The target is an SRPBCC family protein from Actinomycetota.

Target sequence: MSEWTVSVTRDIAADSSAIYDLIADITRMGEWSPENTACAWKDGFDNPVVGAEWVGENVNGEFEWQTEGRITEAERGQVFAFDAKVGDFVFSKWRYEFEPIDGGTRVTEHTLDLRPEKVKAMGLKMSGIEDRDARNRETMEATLAALALAAER

Starting minibinder sequence: MSAADLDEDDRFAFAYFKAQMDHLPGPTIEEILATLSPALLEELEKVMPRRHRPHFERVRRERRRRR

A model of the two together, with the target as the first chain:
């Protein structure tokens, strides 16, 4: 993977493992992500290990849609990554990287949009979001800000 | 024609839309259906829940009117 579609970075005054534990508990994703209202592990999963899957519920105004997630990397306090998918088709990849710094952690959130153009056009109609990249930058920044509030007390 | 005969982008679109149909309002469903190729529309119709059948019928009717 040579290039992310959107990347955002924030320095958070907390230990990397504390921040990791907040985002890795996908059942709390609605506390951080502006578009997410709920996430629940799929049957047979109950913790954030590689291969664990969930279903997320999302909104934008009157628009509602579901996504599936599957964890691809889970190194506590270092890397948390997952695929957003439908069945066998991955429509985006997400990765959180945690770098210890003086006084806290530098957290970078990445996304890679893998949707072909006709799927992007369909997604616009399903979500009402005209510029997915610009919206992702906004929601990713909001997610990191929410994590900072929770982790920094 | 089956879903396996679609190109990869169409198979992706098929899976993407099918997964969301039950969460979309009727007007949105019809707007999306109206943009699909006949092949993709036909494949979706094969697997649609019965409650969505009127949407497919309306889209086909609109296409006939525009011929």
């Amino acid at each position: 993977m040579s290039e992310w579609t959107v990347s955002v970075t924030r320095d958070i005054a907390a230990d990397s493992s504390a921040i990791y534990d907040l985002i890795a508990d996908i059942t709390r994703m609605g506390e951080w992500s502006p578009e997410n209202t709920a996430c629940a592990w799929k049957d047979g999963f109950d913790n954030p290990v590689v291969g664990a899957e969930w279903v997320g519920e999302n909104v934008n105004g009157e628009f509602e849609w579901q996504t599936e997630g599957r964890i691809t990397e889970a190194e506590r306090g270092q890397v948390f990554a997952f695929d957003a998918k439908v069945g066998d088709f991955v429509f985006s990849k997400w990765r959180y990287e945690f770098e210890p710094i003086d006084g806290g952690t530098r957290v970078t959130e990445h996304t890679l949009d893998l949707r072909p153009e006709k799927v992007k056009a369909m997604g616009l109609k399903m979500s009402g979001i005209e510029d997915r990249d610009a919206r992702n930058r906004e929601t990713m920044e909001a997610t990191l800000a929410a994590l900072a509030l929770a982790a920094e007390r | 024609m089956s879903a396996a005969d679609l190109d990869e982008d169409d198979r992706f679109a098929f899976a993407y839309f099918k997964a969301q149909m039950d969460h979309l309002p009727g007007p949105t469903i019809e707007e999306i259906l109206a943009t699909l190729s006949p092949a993709l529309l036909e494949e979706l119709e094969k697997v649609m829940p019965r409650r969505h059948r009127p949407h497919f019928e309306r889209v086909r009717r609109e296409r006939r009117r525009r011929r």

All structures and binding outcomes here are computer predictions, not measurements.

The first design mutates binder His23 to Arg. The histidine, on helix 1, hydrogen-bonds to target Gln66. There is reason to expect that this makes binding stronger. Arg23 still touches Gln66 and adds a salt bridge to target Glu57, the likely source of the gain. This design becomes the template, the best so far, on which further mutations are made.

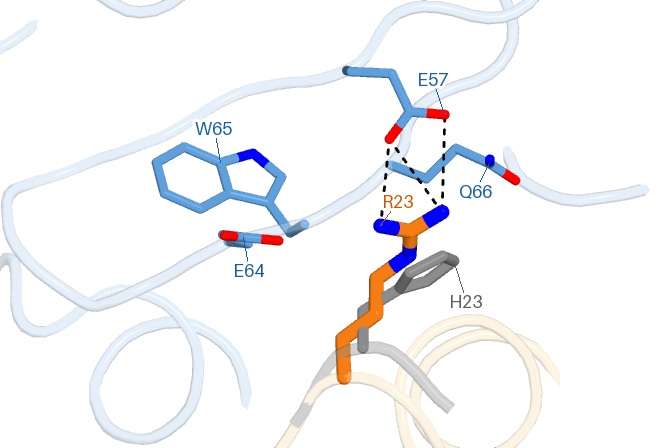
His23 to Arg, with the old side chain gray, the new one orange, and target Glu57, Glu64, Trp65 and Gln66 blue. Here and below, any dashes link polar atoms that lie close in one sampled model; only those that persist from model to model count as bonds in the text.

The next design mutates Asp9 to Val, Phe12 to Trp and Ile32 to Arg. Asp9 touches target Pro116 and Lys118, Phe12 sits among target Phe89, Val90, Phe91, Pro116 and Val119, and Ile32, on helix 2, meets target Met122, Lys125 and Met126. Relative to the template, the predicted interaction is much weaker. No reliable binding geometry emerges, so contacts cannot explain the loss.

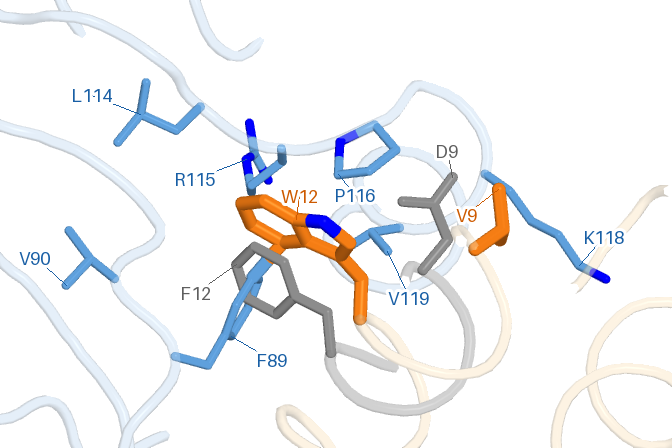
Phe12 to Trp and Asp9 to Val, near target Phe89, Pro116 and Lys118.

Asp9 to Leu comes with Ala13 to Glu and Leu36 to His. Asp9 lies against target Pro116 and Lys118, Ala13 meets target Lys118 and Met122, and Leu36 grazes Met122 from a loop. This variant is predicted to bind far less avidly than the template. It cannot be placed with confidence, though a charge forced against Met122 is one possible cost.

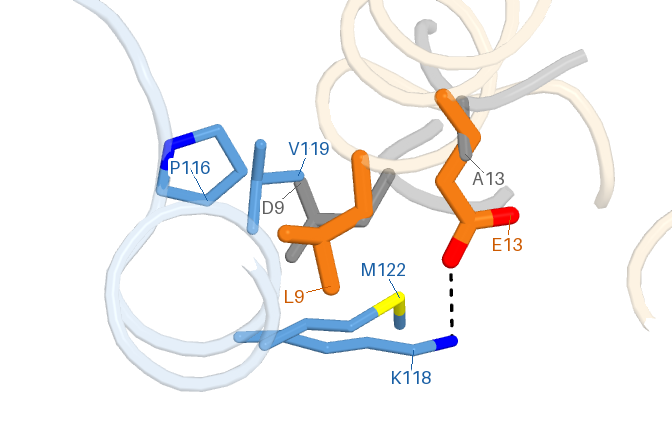
Ala13 to Glu and Asp9 to Leu, near target Pro116, Lys118 and Met122.

Another design mutates Asp10 to Ser, Gln20 to Asn and Pro25 to Ser. Asp10 forms a salt bridge with target Lys118, Gln20 touches target Trp65, Gln66 and Met126, and Pro25 has no stable partner. We'd expect binding to be stronger than the template's, and all three are kept. Asn20 preserves a hydrogen bond to the Gln66 backbone, Ser10 hydrogen-bonds to Lys118, and binder Asp7 takes over the salt bridge. That arrangement may suit the lysine better, but no mutation is tested alone.

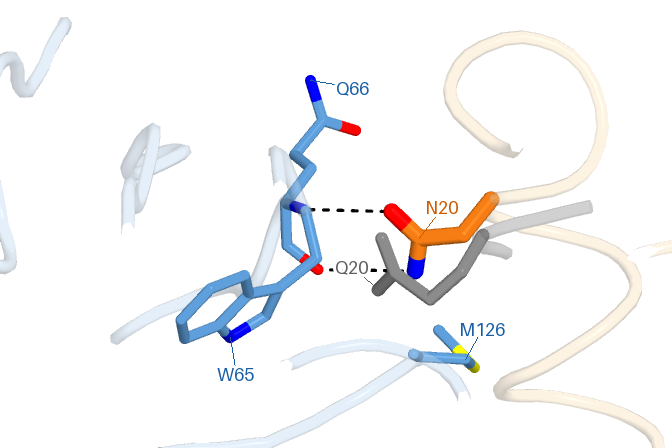
Gln20 to Asn, near target Trp65, Gln66 and Met126.

Next are Ala15 to Glu, Thr35 to Asp and Met48 to Leu. Only Ala15 has a steady contact, with target Phe89. There is reason to expect stronger binding, and this becomes the template. Glu15 reaches target Val86 as well as Phe89, Asp35 pairs with target Lys125, and Leu48 stays off the interface. The wider packing, the new salt bridge or both may help.

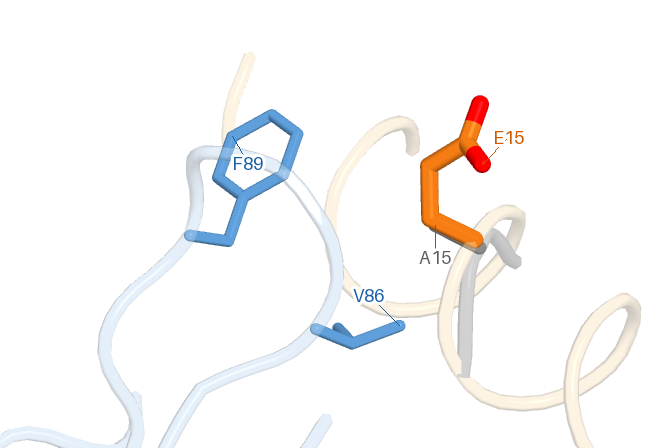
Ala15 to Glu, near target Val86 and Phe89.

Ser10 to Asp is combined with Tyr16 to Trp and Thr28 to Ile. Ser10 hydrogen-bonds to target Lys118, Tyr16 lies against target Phe91, Val119, Met122, Gly123 and Met126, and Thr28 skims target Phe63, Lys125 and Met126. Relative to the template, the modelled interaction is much weaker. Trp16 shifts toward target Trp65 and Thr67, Ile28 meets Phe63, and Asp10 replaces binder Asp7 on Lys118. Binder Phe12 also loses some packing, so the bulky indole may be displacing helix 1.

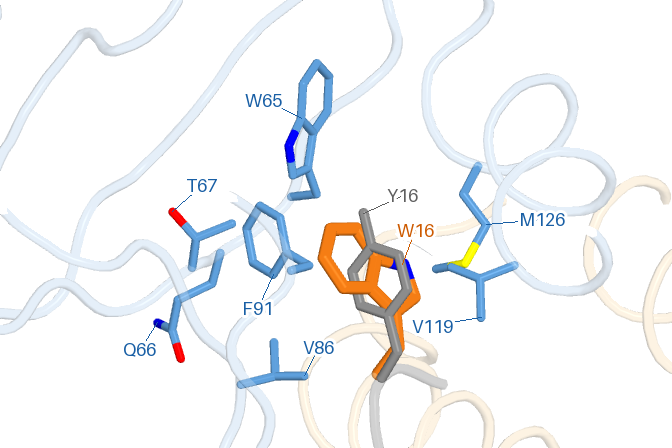
Tyr16 to Trp, near target Trp65, Thr67, Phe91 and Met126.

The next design mutates Asp9 to Glu, Phe12 to Met and Ile32 to Val. Asp9 touches target Pro116, Phe12 fills the hydrophobic patch around target Phe89 and Phe91, and Ile32 meets target Met122, Lys125 and Met126. The variant is expected to bind less avidly than the template. Glu9 hydrogen-bonds to the backbone of target Glu117 and Lys118, but binder Asp7 loses its salt bridge. Met12 gives up target Val86 and Val90, and Val32 gives up Met126, so thinner packing may contribute.

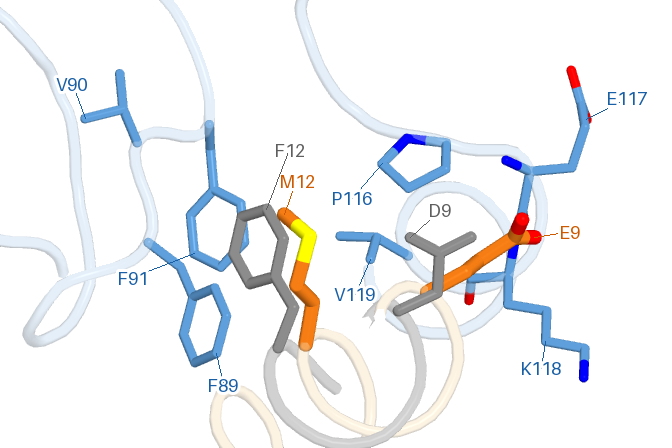
Phe12 to Met and Asp9 to Glu, near target Phe89, Phe91, Pro116 and Lys118.

Phe12 to Lys comes with Tyr16 to Phe and Arg63 to Lys. The two original rings share target Phe91 and Val119, while Arg63 is off the interface. We'd expect binding to be far weaker than the template's. Lys12 holds only target Phe89, and Phe16 touches target Val86, Phe91 and Met126. A charge in the hydrophobic patch is a plausible cause.

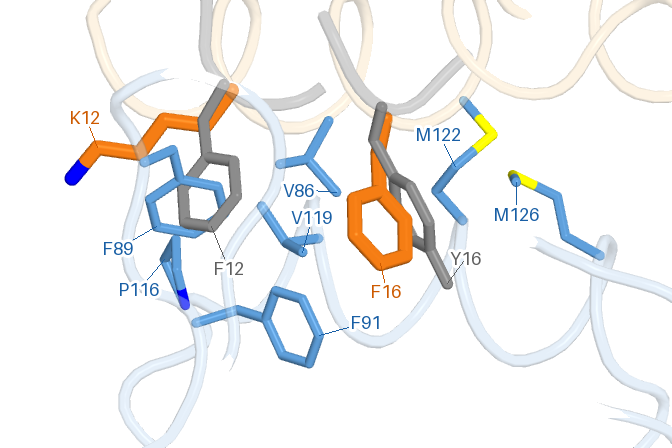
Tyr16 to Phe and Phe12 to Lys, near target Phe89, Phe91 and Met126.

Asp7 to Ser changes the loop residue that forms a salt bridge with target Lys118. There is reason to expect that this makes binding much weaker. Ser7 finds no lasting partner, and binder Ser10 loses its own bond to Lys118. The carboxylate appears to anchor the start of helix 1.

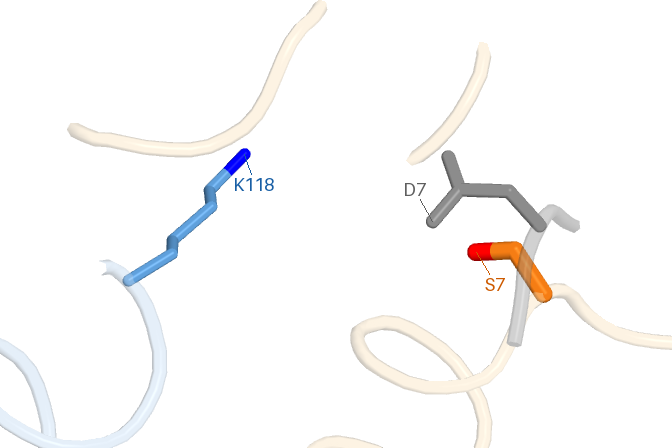
Asp7 to Ser, near target Lys118.

Asp9 to Glu, on its own, lengthens a side chain resting on target Pro116. Relative to the template, the predicted interaction is much weaker. Glu9 moves from Pro116 to target Lys118, and the salt bridge from binder Asp7 disappears. The longer acid may disturb the arrangement around that lysine.

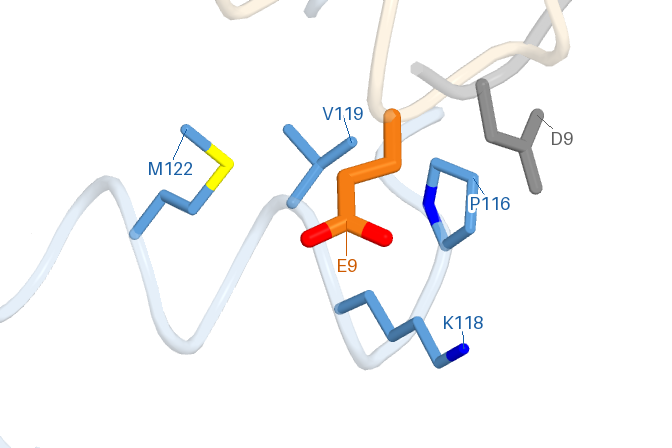
Asp9 to Glu, near target Pro116, Lys118, Val119 and Met122.

Next are Arg11 to Gln, Tyr16 to Leu and Ser37 to Asp. Arg11 touches target Phe89, Tyr16 spans target Phe91 and the helix from Val119 to Met126, and Ser37 has no regular contact. This variant is predicted to bind more avidly than the template, and replaces it. Gln11 keeps Phe89, and Leu16 keeps target Phe91, Met122 and Met126, so a ring seems unnecessary there. Asp37 adds a salt bridge to target Lys118, a possible contributor that is not tested separately.

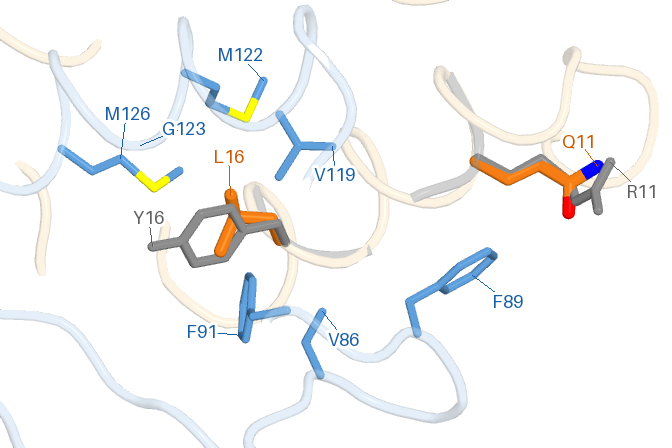
Tyr16 to Leu and Arg11 to Gln, near target Phe89, Phe91, Met122 and Met126.

Another design mutates Asp9 to Glu, Thr28 to Ile and the binder's own Glu57 to Arg. Asp9 rests on target Pro116, Thr28 brushes target Phe63, Lys125 and Met126, and position 57 is off the interface. We'd expect binding to be far weaker than the template's. Glu9 bonds to the backbone of target Glu117 and Lys118, and Ile28 settles on Phe63. Binder Phe17 loses Met126 and binder Glu31 loses its hydrogen bond to Lys125, suggesting a poorer fit along the target helix.

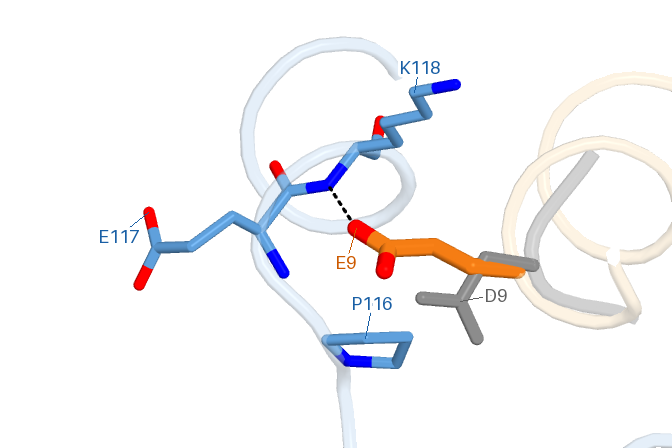
Asp9 to Glu, near target Pro116, Glu117 and Lys118.

Ala13 to Thr is combined with Arg23 to Leu and Asp35 to Glu. Ala13 touches target Met122, while Arg23 and Asp35 pair with target Glu57 and Lys125, respectively. There is reason to expect much weaker binding. Thr13 and Glu35 keep those partners, but Leu23 only lies against target Trp65 and Gln66. The missing salt bridge probably matters, as may reduced packing on target Met126.

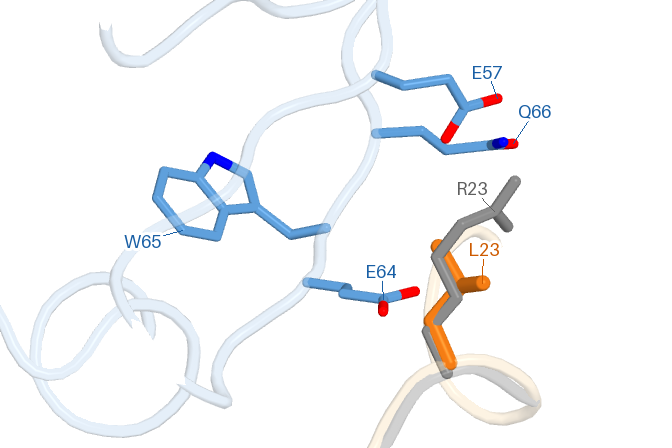
Arg23 to Leu, near target Glu57, Trp65 and Gln66.

Phe14 to His accompanies Asp9 to Glu and Thr28 to Ile. Phe14 has no steady partner, Asp9 touches target Pro116, and Thr28 grazes target Phe63, Lys125 and Met126. Relative to the template, the computed interaction is much weaker. His14 stays unengaged, Glu9 bonds to the target backbone, and Ile28 meets Phe63. Binder Ala13 and Leu16 lose target Met122 and Phe91, respectively, which may outweigh the new contacts.

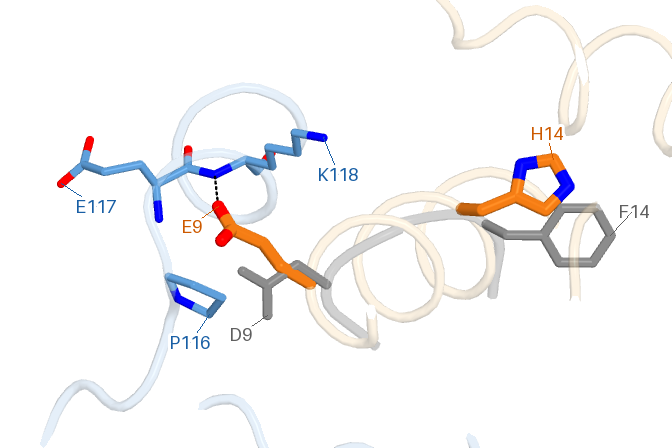
Asp9 to Glu and Phe14 to His, with target Pro116, Glu117 and Lys118.

The next design joins Ala39 to Asp with Asp9 to Glu and Thr28 to Ile. Ala39, on helix 3, is off the interface, Asp9 rests on target Pro116, and Thr28 only skims the target. The variant is expected to bind far less avidly than the template. Asp39 finds no partner, and Glu9 and Ile28 repeat their contacts, while others with target Phe91, Lys125 and Met126 are lost. The recurring pair is the likely problem, though only Glu9 has been tested alone.

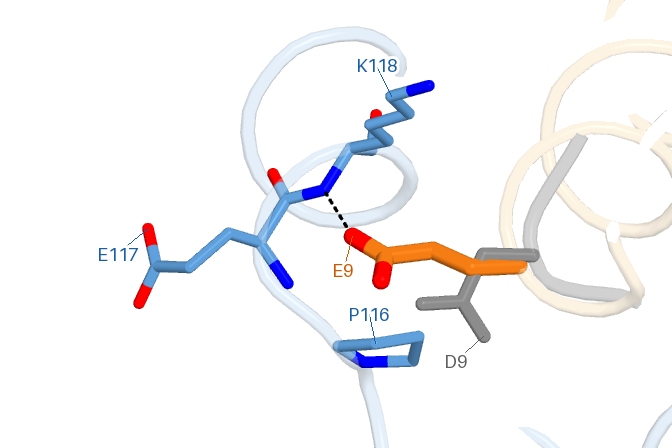
Asp9 to Glu, beside target Pro116, Glu117 and Lys118.

Glu15 to Gln comes with Phe17 to Asp and Arg23 to Asp. Glu15 touches target Val86 and Phe89, Phe17 covers target Met122 and Met126, and Arg23 pairs with target Glu57. We'd expect binding to be far weaker than the template's. No dependable complex is predicted, but acids facing the methionines and Glu57 would plausibly cost packing and add repulsion.

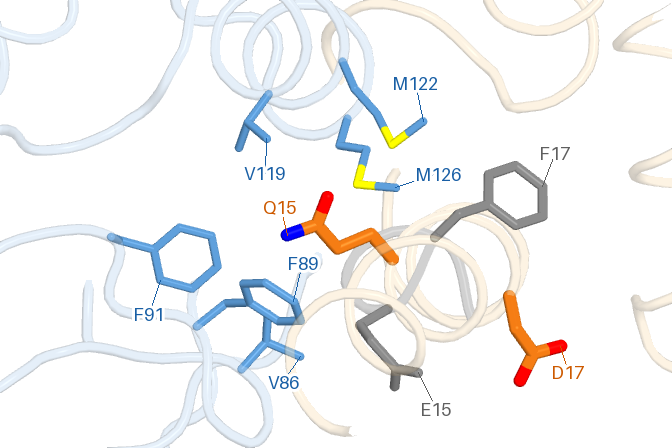
Glu15 to Gln and Phe17 to Asp, overlaid on the template's pose, near target Val86, Phe89, Met122 and Met126.

The best design overall carries Asp10 to Ser, Arg11 to Gln, Ala15 to Glu, Tyr16 to Leu, Gln20 to Asn, His23 to Arg, Pro25 to Ser, Thr35 to Asp, Ser37 to Asp and Met48 to Leu. Its interface is modelled with confidence, and it is predicted to bind much more strongly than the starting design.

Final sequence: MSAADLDEDSQFAFELFKANMDRLSGPTIEEILADLDPALLEELEKVLPRRHRPHFERVRRERRRRR

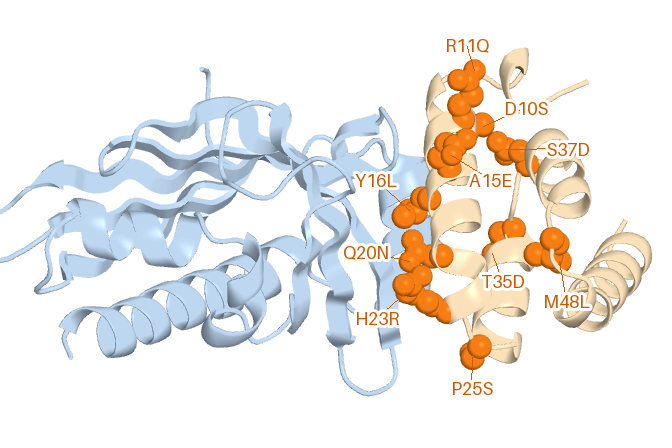
The final complex, with the target pale blue, the binder pale orange and the mutated side chains as orange spheres.

The predictions favor a hydrophobic center, with binder Phe12 on the patch around target Phe89 and Phe91, and binder Ala13, Leu16, Phe17, Leu24 and Ile32 covering target Met122 and Met126. Around it they favor matched polar groups: Arg23 for target Glu57, Asn20 for the backbone of target Gln66, Asp35 for target Lys125, and Asp7, Ser10 and Asp37 for target Lys118. Single mutations give the clearest support, for arginine at binder position 23 and aspartate at 7 and 9, where even Asp9 to Glu is disfavored. On the less direct evidence of combined mutations, the predictions also argue against charges at binder positions 12, 13, 17 and 32, tryptophan at 12 or 16, and isoleucine at 28.